Engineer: A tryptophan sits on a strand in this site on 8-oxo-dGTP diphosphatase from Fusobacterium. Our binder is an antibody Fv.

Target: MKKHLQVVGAMLVNKEGRILSTLRPLGKKLGNYWEFPGGKVEPGETKEEAVVREILEELDCHIEVEKEVGENTLDYGDVIITLTVFQCRMKDEVTVKEHDAFVWIKPENLLSLVWAPVDIPILEKIVEEKKGE

Starting design: VH: QVQLVQSGAEVKKPGSSVKVSCKASGGTFSSDEFNWVRQAPGQGLEWMGGILVRFGLRNYAQKFQGRVTITADKSTSTAYMELSSLRSEDTAVYYCARRHISYEDDPPEGDVWGQGTTVTVSS VL: QSVLTQPPSASGTPGQRVTISCSGSSSNVNLGAVNWYQQLPGTAPKLLIYDVNKRPSGVPDRFSGSKSGTSASLAISGLQSEDEADYYCAAQGILKPDKVFGGGIKLTVL

The predicted pose of the binder on its target:
Amino acid sequence: MKKHLQVVGAMLVNKEGRILSTLRPLGKKLGNYWEFPGGKVEPGETKEEAVVREILEELDCHIEVEKEVGENTLDYGDVIITLTVFQCRMKDEVTVKEHDAFVWIKPENLLSLVWAPVDIPILEKIVEEKKGE
Amino acid sequence: QVQLVQSGAEVKKPGSSVKVSCKASGGTFSSDEFNWVRQAPGQGLEWMGGILVRFGLRNYAQKFQGRVTITADKSTSTAYMELSSLRSEDTAVYYCARRHISYEDDPPEGDVWGQGTTVTVSS
Amino acid sequence: QSVLTQPPSASGTPGQRVTISCSGSSSNVNLGAVNWYQQLPGTAPKLLIYDVNKRPSGVPDRFSGSKSGTSASLAISGLQSEDEADYYCAAQGILKPDKVFGGGIKLTVL
Repeated sequence: MKKHLQVVGAMLVNKEGRILSTLRPLGKKLGNYWEFPGGKVEPGETKEEAVVREILEELDCHIEVEKEVGENTLDYGDVIITLTVFQCRMKDEVTVKEHDAFVWIKPENLLSLVWAPVDIPILEKIVEEKKGE
Repeated sequence: QVQLVQSGAEVKKPGSSVKVSCKASGGTFSSDEFNWVRQAPGQGLEWMGGILVRFGLRNYAQKFQGRVTITADKSTSTAYMELSSLRSEDTAVYYCARRHISYEDDPPEGDVWGQGTTVTVSS
Repeated sequence: QSVLTQPPSASGTPGQRVTISCSGSSSNVNLGAVNWYQQLPGTAPKLLIYDVNKRPSGVPDRFSGSKSGTSASLAISGLQSEDEADYYCAAQGILKPDKVFGGGIKLTVL
């Protein structure tokens, strides 16, 4: 039976209205694809707990989860991924680790990046919702 | 071991279209990325675009946007590249290249290339 | 579409070590994946190195890759006459899926 992983991501928006996008490192699975910062839900965690933990680990930033932005399930062939993305309020400034690449990008430019396939429908929803603001 | 076999050479008139095929064997096809690269006589390699087969996700080089269409047929394990409004400068050898894409398996491996398809555009 | 910069030619003698360079930008060579290809006359390109420094099965370990900043290098040790070929670097940029190639370098084995 094919594995089904629960994955969470954070939509972090700065004061200028830009959204944080992170690049998966070379040599990792799906390396060189952009994604929302986040990671897998661990046993015993809620999705909200997982996203708070992952953002603290990756970005050294405490966050408060505000709402779910979107969810998408995609069969990659070897595994099924359900990605849930939350809009989050940053309590600290983001601290970038030297080995990570990232960009703060305007919502209308999100689809200019090469995103992991599971993220794309959620990005499309975000782009559509930001249209006309 | 994945092998790619491309369609045969073509001679075309300016203004027409060409559709080159790339048949894959030995892989899972649906979990593959295919890219199309061309090489004009005496020139280097030039990327045209690609497709993630499972998702039908296509990306094209800016230079070819609007003239190139890349598709895949899972039932025949064949990727296609169609270039329209041909000009003499489109005379080149057209290559397909394939690599496997996965989420949980080992990191992606490198690509494998087809033998090339010569397209000559002349009046 | 931008291109990566490679010298037009290089040469060496059998048994020597040769290093072939490739220059790009922060958004492709520095941050992106770098591949190296060998093209023998009249044949399709063959992958030598992917993801900067990884060799596919069947490629001898005398071929190696590295990068520093916006520059990538392919090293060939124990040079052999069959290594005479054109060599291309390639990188995938991090903005839109622009894959770019170097102009190619002709390696002559004397």

Analyst: The structures and outcomes are all predictions, with no affinity measurements behind them. Binder residues carry VH or VL, and the others, like that tryptophan, W34, are the target's. Numbering is sequential along each chain. Each mutant is made from and compared with the template, the best design so far.

Engineer: What does VH Y103K do? This CDR-H3 tyrosine touches L30, Y76, V79 and I81, with a backbone hydrogen bond to D78.

Analyst: It ranks lower. Lysine contacts only D78, and the salt bridge from VH E104 to K40 disappears. A charged side chain probably suits this largely nonpolar patch poorly.

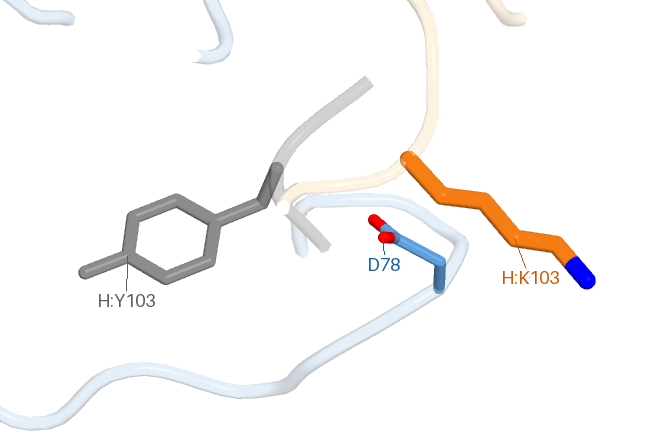
VH Y103K near target D78, old binder overlaid on the new pose, with the old side chain gray, the new orange and the target blue. Dashes in these pictures mark polar contacts in a single prediction; the text follows the consensus of the predictions, so the two can differ.

Engineer: And VH S102G/VL I94T? The serine grazes L30 and D78, while the CDR-L3 isoleucine rests against W34 and makes a backbone hydrogen bond to it.

Analyst: Predicted affinity decreases. Glycine gains a backbone hydrogen bond with L30, but threonine hardly reaches W34. That loss may be responsible, though neither replacement is isolated.

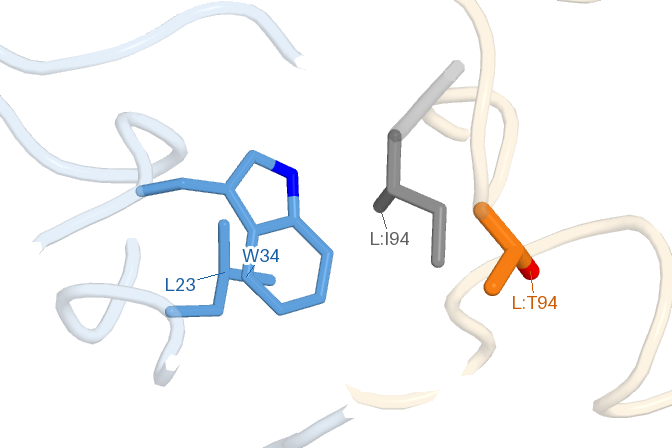
VL I94T with target L23 and W34.

Engineer: What about VH L52V/VL I94R, changing that isoleucine and a CDR-H2 leucine that brushes Y33 and P117?

Analyst: This mutant scores below the template. Valine has no stable contact, and arginine keeps the backbone bond to W34 without the packing. Lost nonpolar contact at either position could explain it.

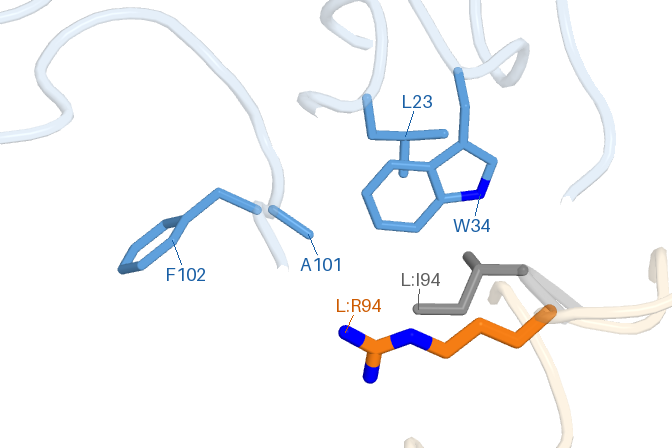
VL I94R with target L23, W34, A101 and F102.

Engineer: In CDR-H2, VH R54 lies against Y76. How does VH R54Y fare?

Analyst: It ranks far lower. Tyrosine meets L74 and D75 instead, hydrogen-bonding to the D75 backbone, while contacts elsewhere with I120, K40 and W34 are lost. The ring may unsettle the wider interface.

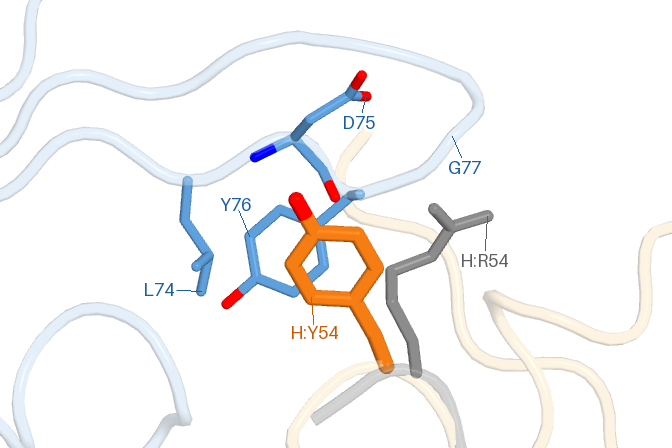
VH R54Y with target L74, D75, Y76 and G77.

Engineer: Consider VL V34P/L95I. The CDR-L1 valine has no lasting contact, and the CDR-L3 leucine skims S112 and L113.

Analyst: The pair ranks higher and becomes the template. Proline makes no stable contact either, and isoleucine just grazes S112, but the pose changes. VH E33 now meets Y33, and VH R99 reaches L26 and G31, although VL I94 loses its bond to W34. The benefit looks indirect, perhaps through loop shape, and cannot be assigned to either replacement.

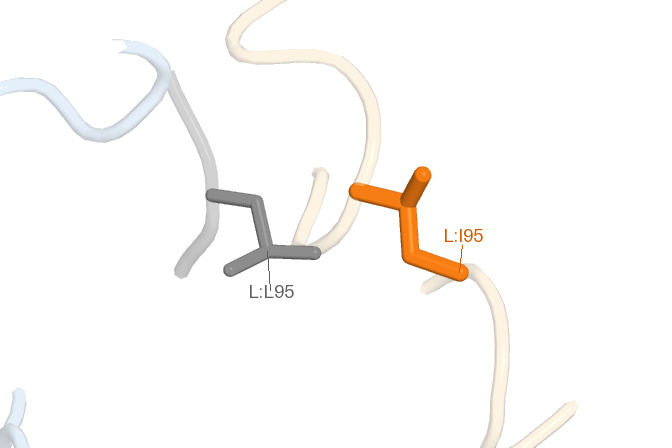
VL L95I, with the old binder overlaid on the new pose.

Engineer: What of VH R99V? That CDR-H3 arginine now leans on L26 and hydrogen-bonds to the G31 backbone.

Analyst: It is expected to hurt. Valine scarcely reaches L26, and VL D51 loses its bonds to the L26 and G27 backbone. Arginine's length and hydrogen-bond donors probably help hold this target loop.

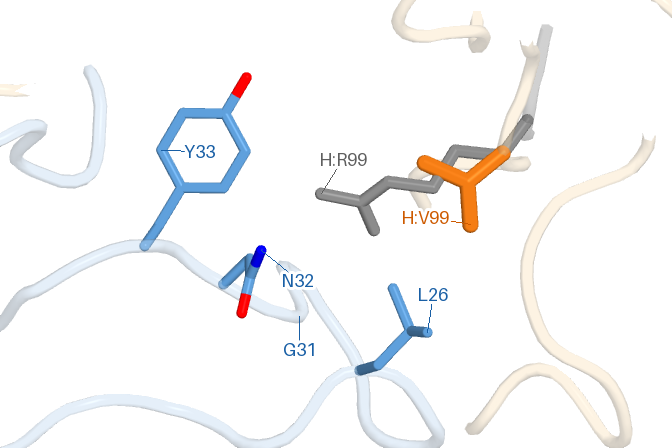
VH R99V with target L26, G31, N32 and Y33.

Engineer: And VH F55K/Y103M? The CDR-H2 phenylalanine contacts L74, D75, Y76 and P117, and the tyrosine still has its original partners.

Analyst: Predicted affinity decreases sharply. The pose is too uncertain to describe new contacts. Removing both rings plausibly costs nonpolar packing around Y76, but their shares are unknown.

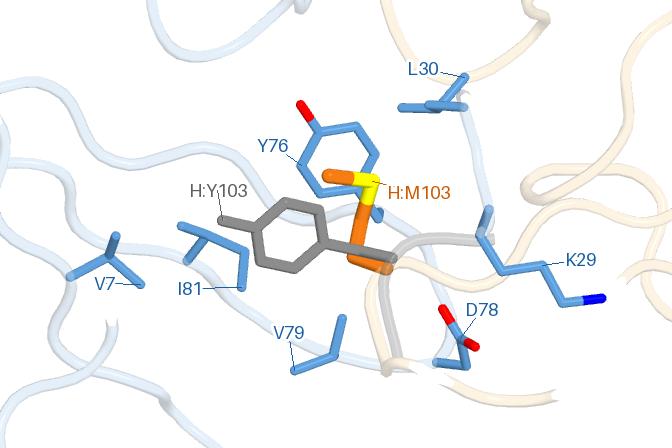
VH Y103M with target residues including L30, Y76, V79 and I81.

Engineer: VH L57, in CDR-H2, touches I120. What happens with VH L57M?

Analyst: It ranks about level, so leucine stays. Methionine lies against Y33 and P117 instead, apparently an even trade of nonpolar contacts.

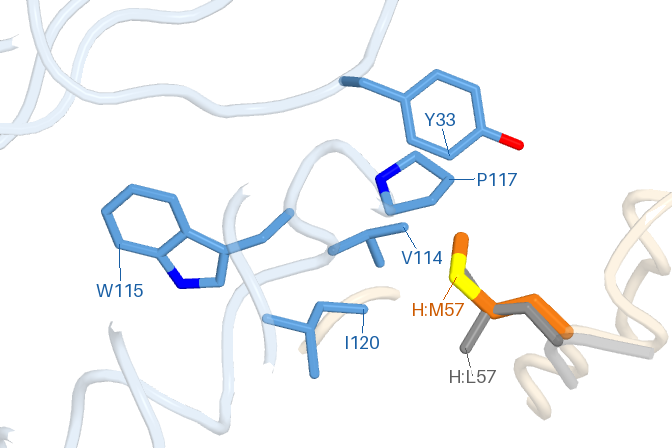
VH L57M with target Y33, V114, W115, P117 and I120.

Engineer: How about VL K96G, at a CDR-L3 lysine with no consistent partner?

Analyst: Predicted affinity is essentially unchanged, and the template stands. Glycine brushes S112, while CDR-L1 contacts move from A101 toward F102 and V103. Gains and losses seem to cancel.

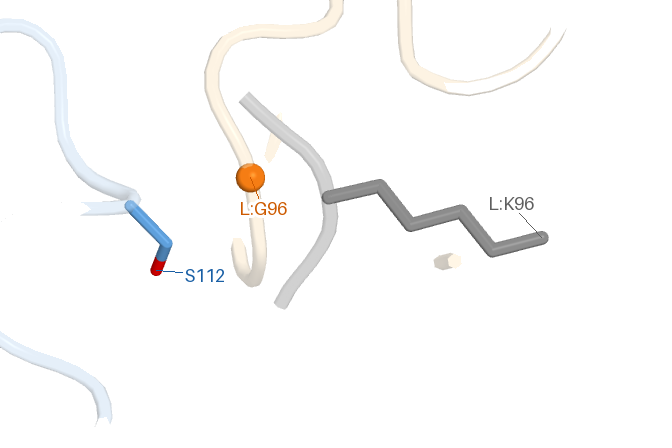
VL K96G with target S112.

Engineer: VL Q92, also in CDR-L3, sits against W34. What does VL Q92W do?

Analyst: Predicted affinity increases, making this the template. The new tryptophan keeps W34, adds L23, N32 and V114, and hydrogen-bonds to N32. Elsewhere, VL A33 gains a backbone bond with H99. The broad indole probably covers nonpolar surface that glutamine leaves open.

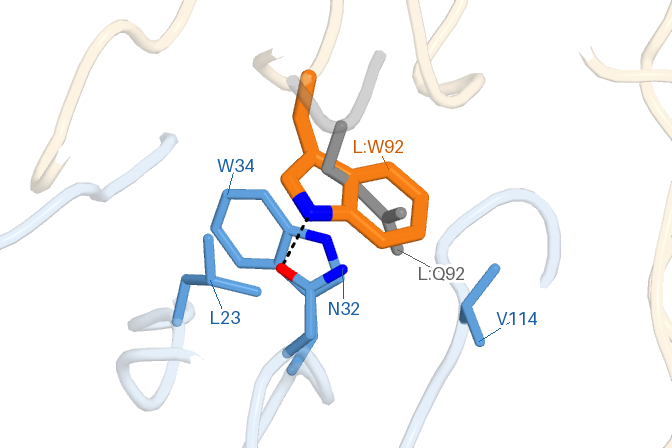
VL Q92W with target L23, N32, W34 and V114.

Engineer: And VL W92Y, putting a different ring among those same partners?

Analyst: It scores below the template. Tyrosine retains L23 and N32, hydrogen bond included, but loses W34 and V114. That suggests the larger ring's reach matters.

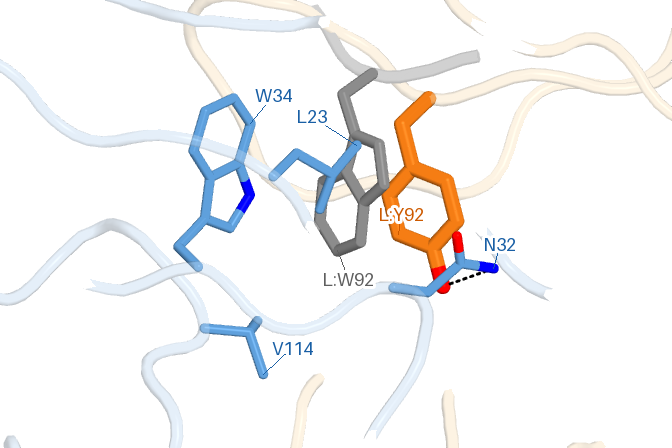
VL W92Y with target L23, N32, W34 and V114.

Engineer: VH N59 contacts V114 from CDR-H2. What about VH N59V?

Analyst: It is expected to be a much weaker binder. Valine still touches V114, so the local contact doesn't explain it. Losses elsewhere may contribute: VH E33 with Y33, VL A33 with H99, and VL N35 with L26.

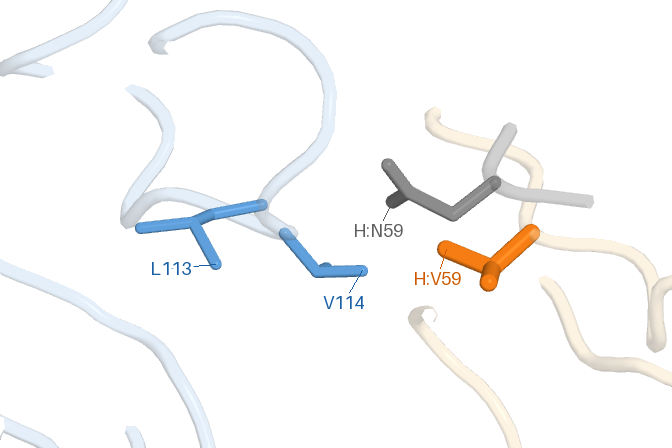
VH N59V with target L113 and V114.

Engineer: Take VH R99Y/VL N35S. The arginine and the CDR-L1 asparagine both touch L26, and the arginine bonds to G31.

Analyst: This mutant scores far below the template. The binder repositions, tyrosine meets L30 instead, and serine finds no steady partner. Backbone bonds with L30 and H99 also go. Releasing L26 and G31 is a likely cause, though the replacements' effects cannot be separated.

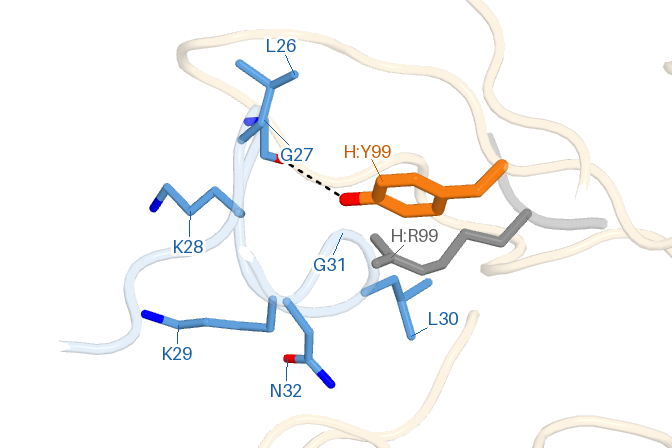
VH R99Y with target residues L26 through N32.

Engineer: What does VH R54L give? In this template the arginine both lies against Y76 and hydrogen-bonds to its backbone.

Analyst: A large decrease in predicted affinity. Leucine keeps the packing without the bond, while VL A33 loses H99 and VL D51 loses L26. Taken with the tyrosine mutant, this suggests bulk cannot substitute for arginine's long, polar reach.

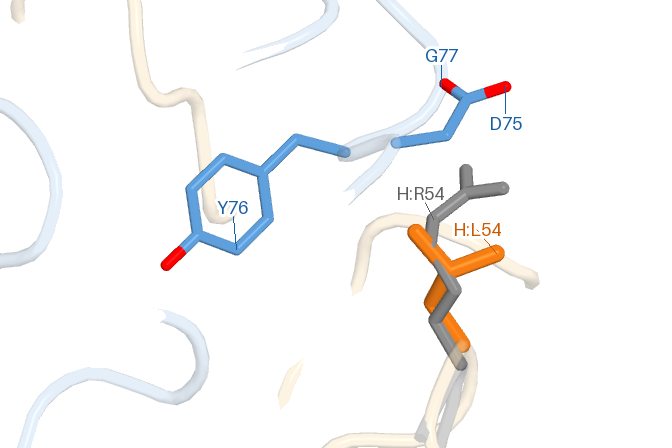
VH R54L with target D75, Y76 and G77.

Engineer: And VL N30G, where the CDR-L1 asparagine touches A101?

Analyst: It is expected to hurt badly. Glycine has no stable contact and the pose moves. VH E104 gains a salt bridge with K40, but VH contacts with Y33, P117 and V114 are lost. Glycine's flexibility may loosen a loop that helps orient the binder.

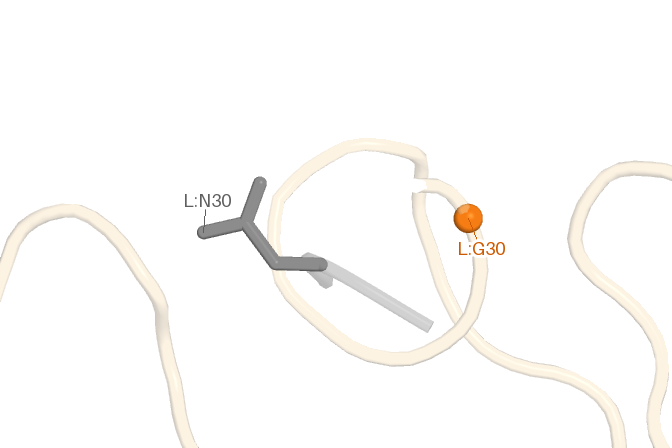
VL N30G, with the old binder overlaid on the new pose.

Engineer: How does VH R99N fare, replacing the arginine that meets L26 and G31?

Analyst: It ranks far lower. Asparagine makes no lasting contact, and the binder shifts, with VH E33 losing Y33 and VH S102 losing its bond with L30. Polarity without length seems insufficient.

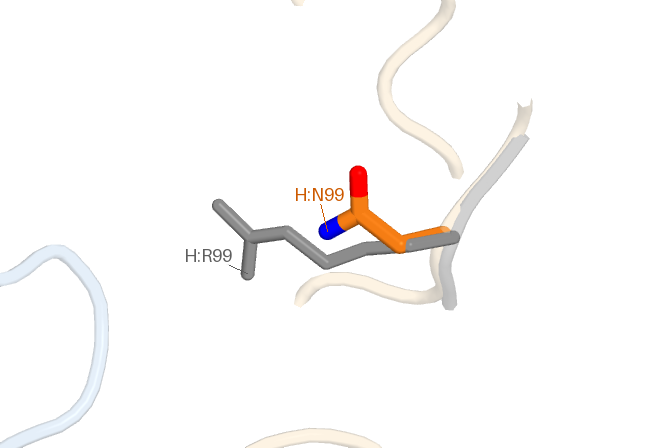
VH R99N, with the old binder overlaid on the new pose.

Engineer: Which design ranks highest overall?

Analyst: The one carrying VL V34P/Q92W/L95I. It scores above the start and has a confidently predicted interface.

Final design: VH: QVQLVQSGAEVKKPGSSVKVSCKASGGTFSSDEFNWVRQAPGQGLEWMGGILVRFGLRNYAQKFQGRVTITADKSTSTAYMELSSLRSEDTAVYYCARRHISYEDDPPEGDVWGQGTTVTVSS VL: QSVLTQPPSASGTPGQRVTISCSGSSSNVNLGAPNWYQQLPGTAPKLLIYDVNKRPSGVPDRFSGSKSGTSASLAISGLQSEDEADYYCAAWGIIKPDKVFGGGIKLTVL

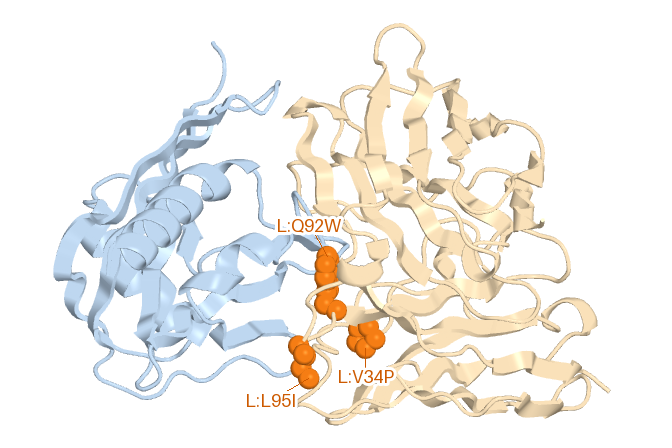
The final complex, target pale blue and binder pale orange, with side chains that differ from the start as orange spheres.

Engineer: So what does this target want from a binder?

Analyst: The predictions favor a broad aromatic at VL 92, with tryptophan spanning L23, W34 and V114 while hydrogen-bonding to N32. They favor arginines that combine packing with bonds to the target backbone: VH R99 at L26 and G31, and VH R54 at Y76. They also favor keeping the asparagines VH N59 against V114 and VL N30 against A101.

Around Y76, the preference is for rings, VH Y103 and probably VH F55, though the latter changes only in a pair. VL P34 and VL I95 are best kept together, while VH 57 tolerates methionine and VL 96 glycine.

The predictions argue against shrinking the VL tryptophan, putting lysine in place of the VH rings, introducing glycine at VL 30, or trading either arginine for a shorter or aromatic side chain.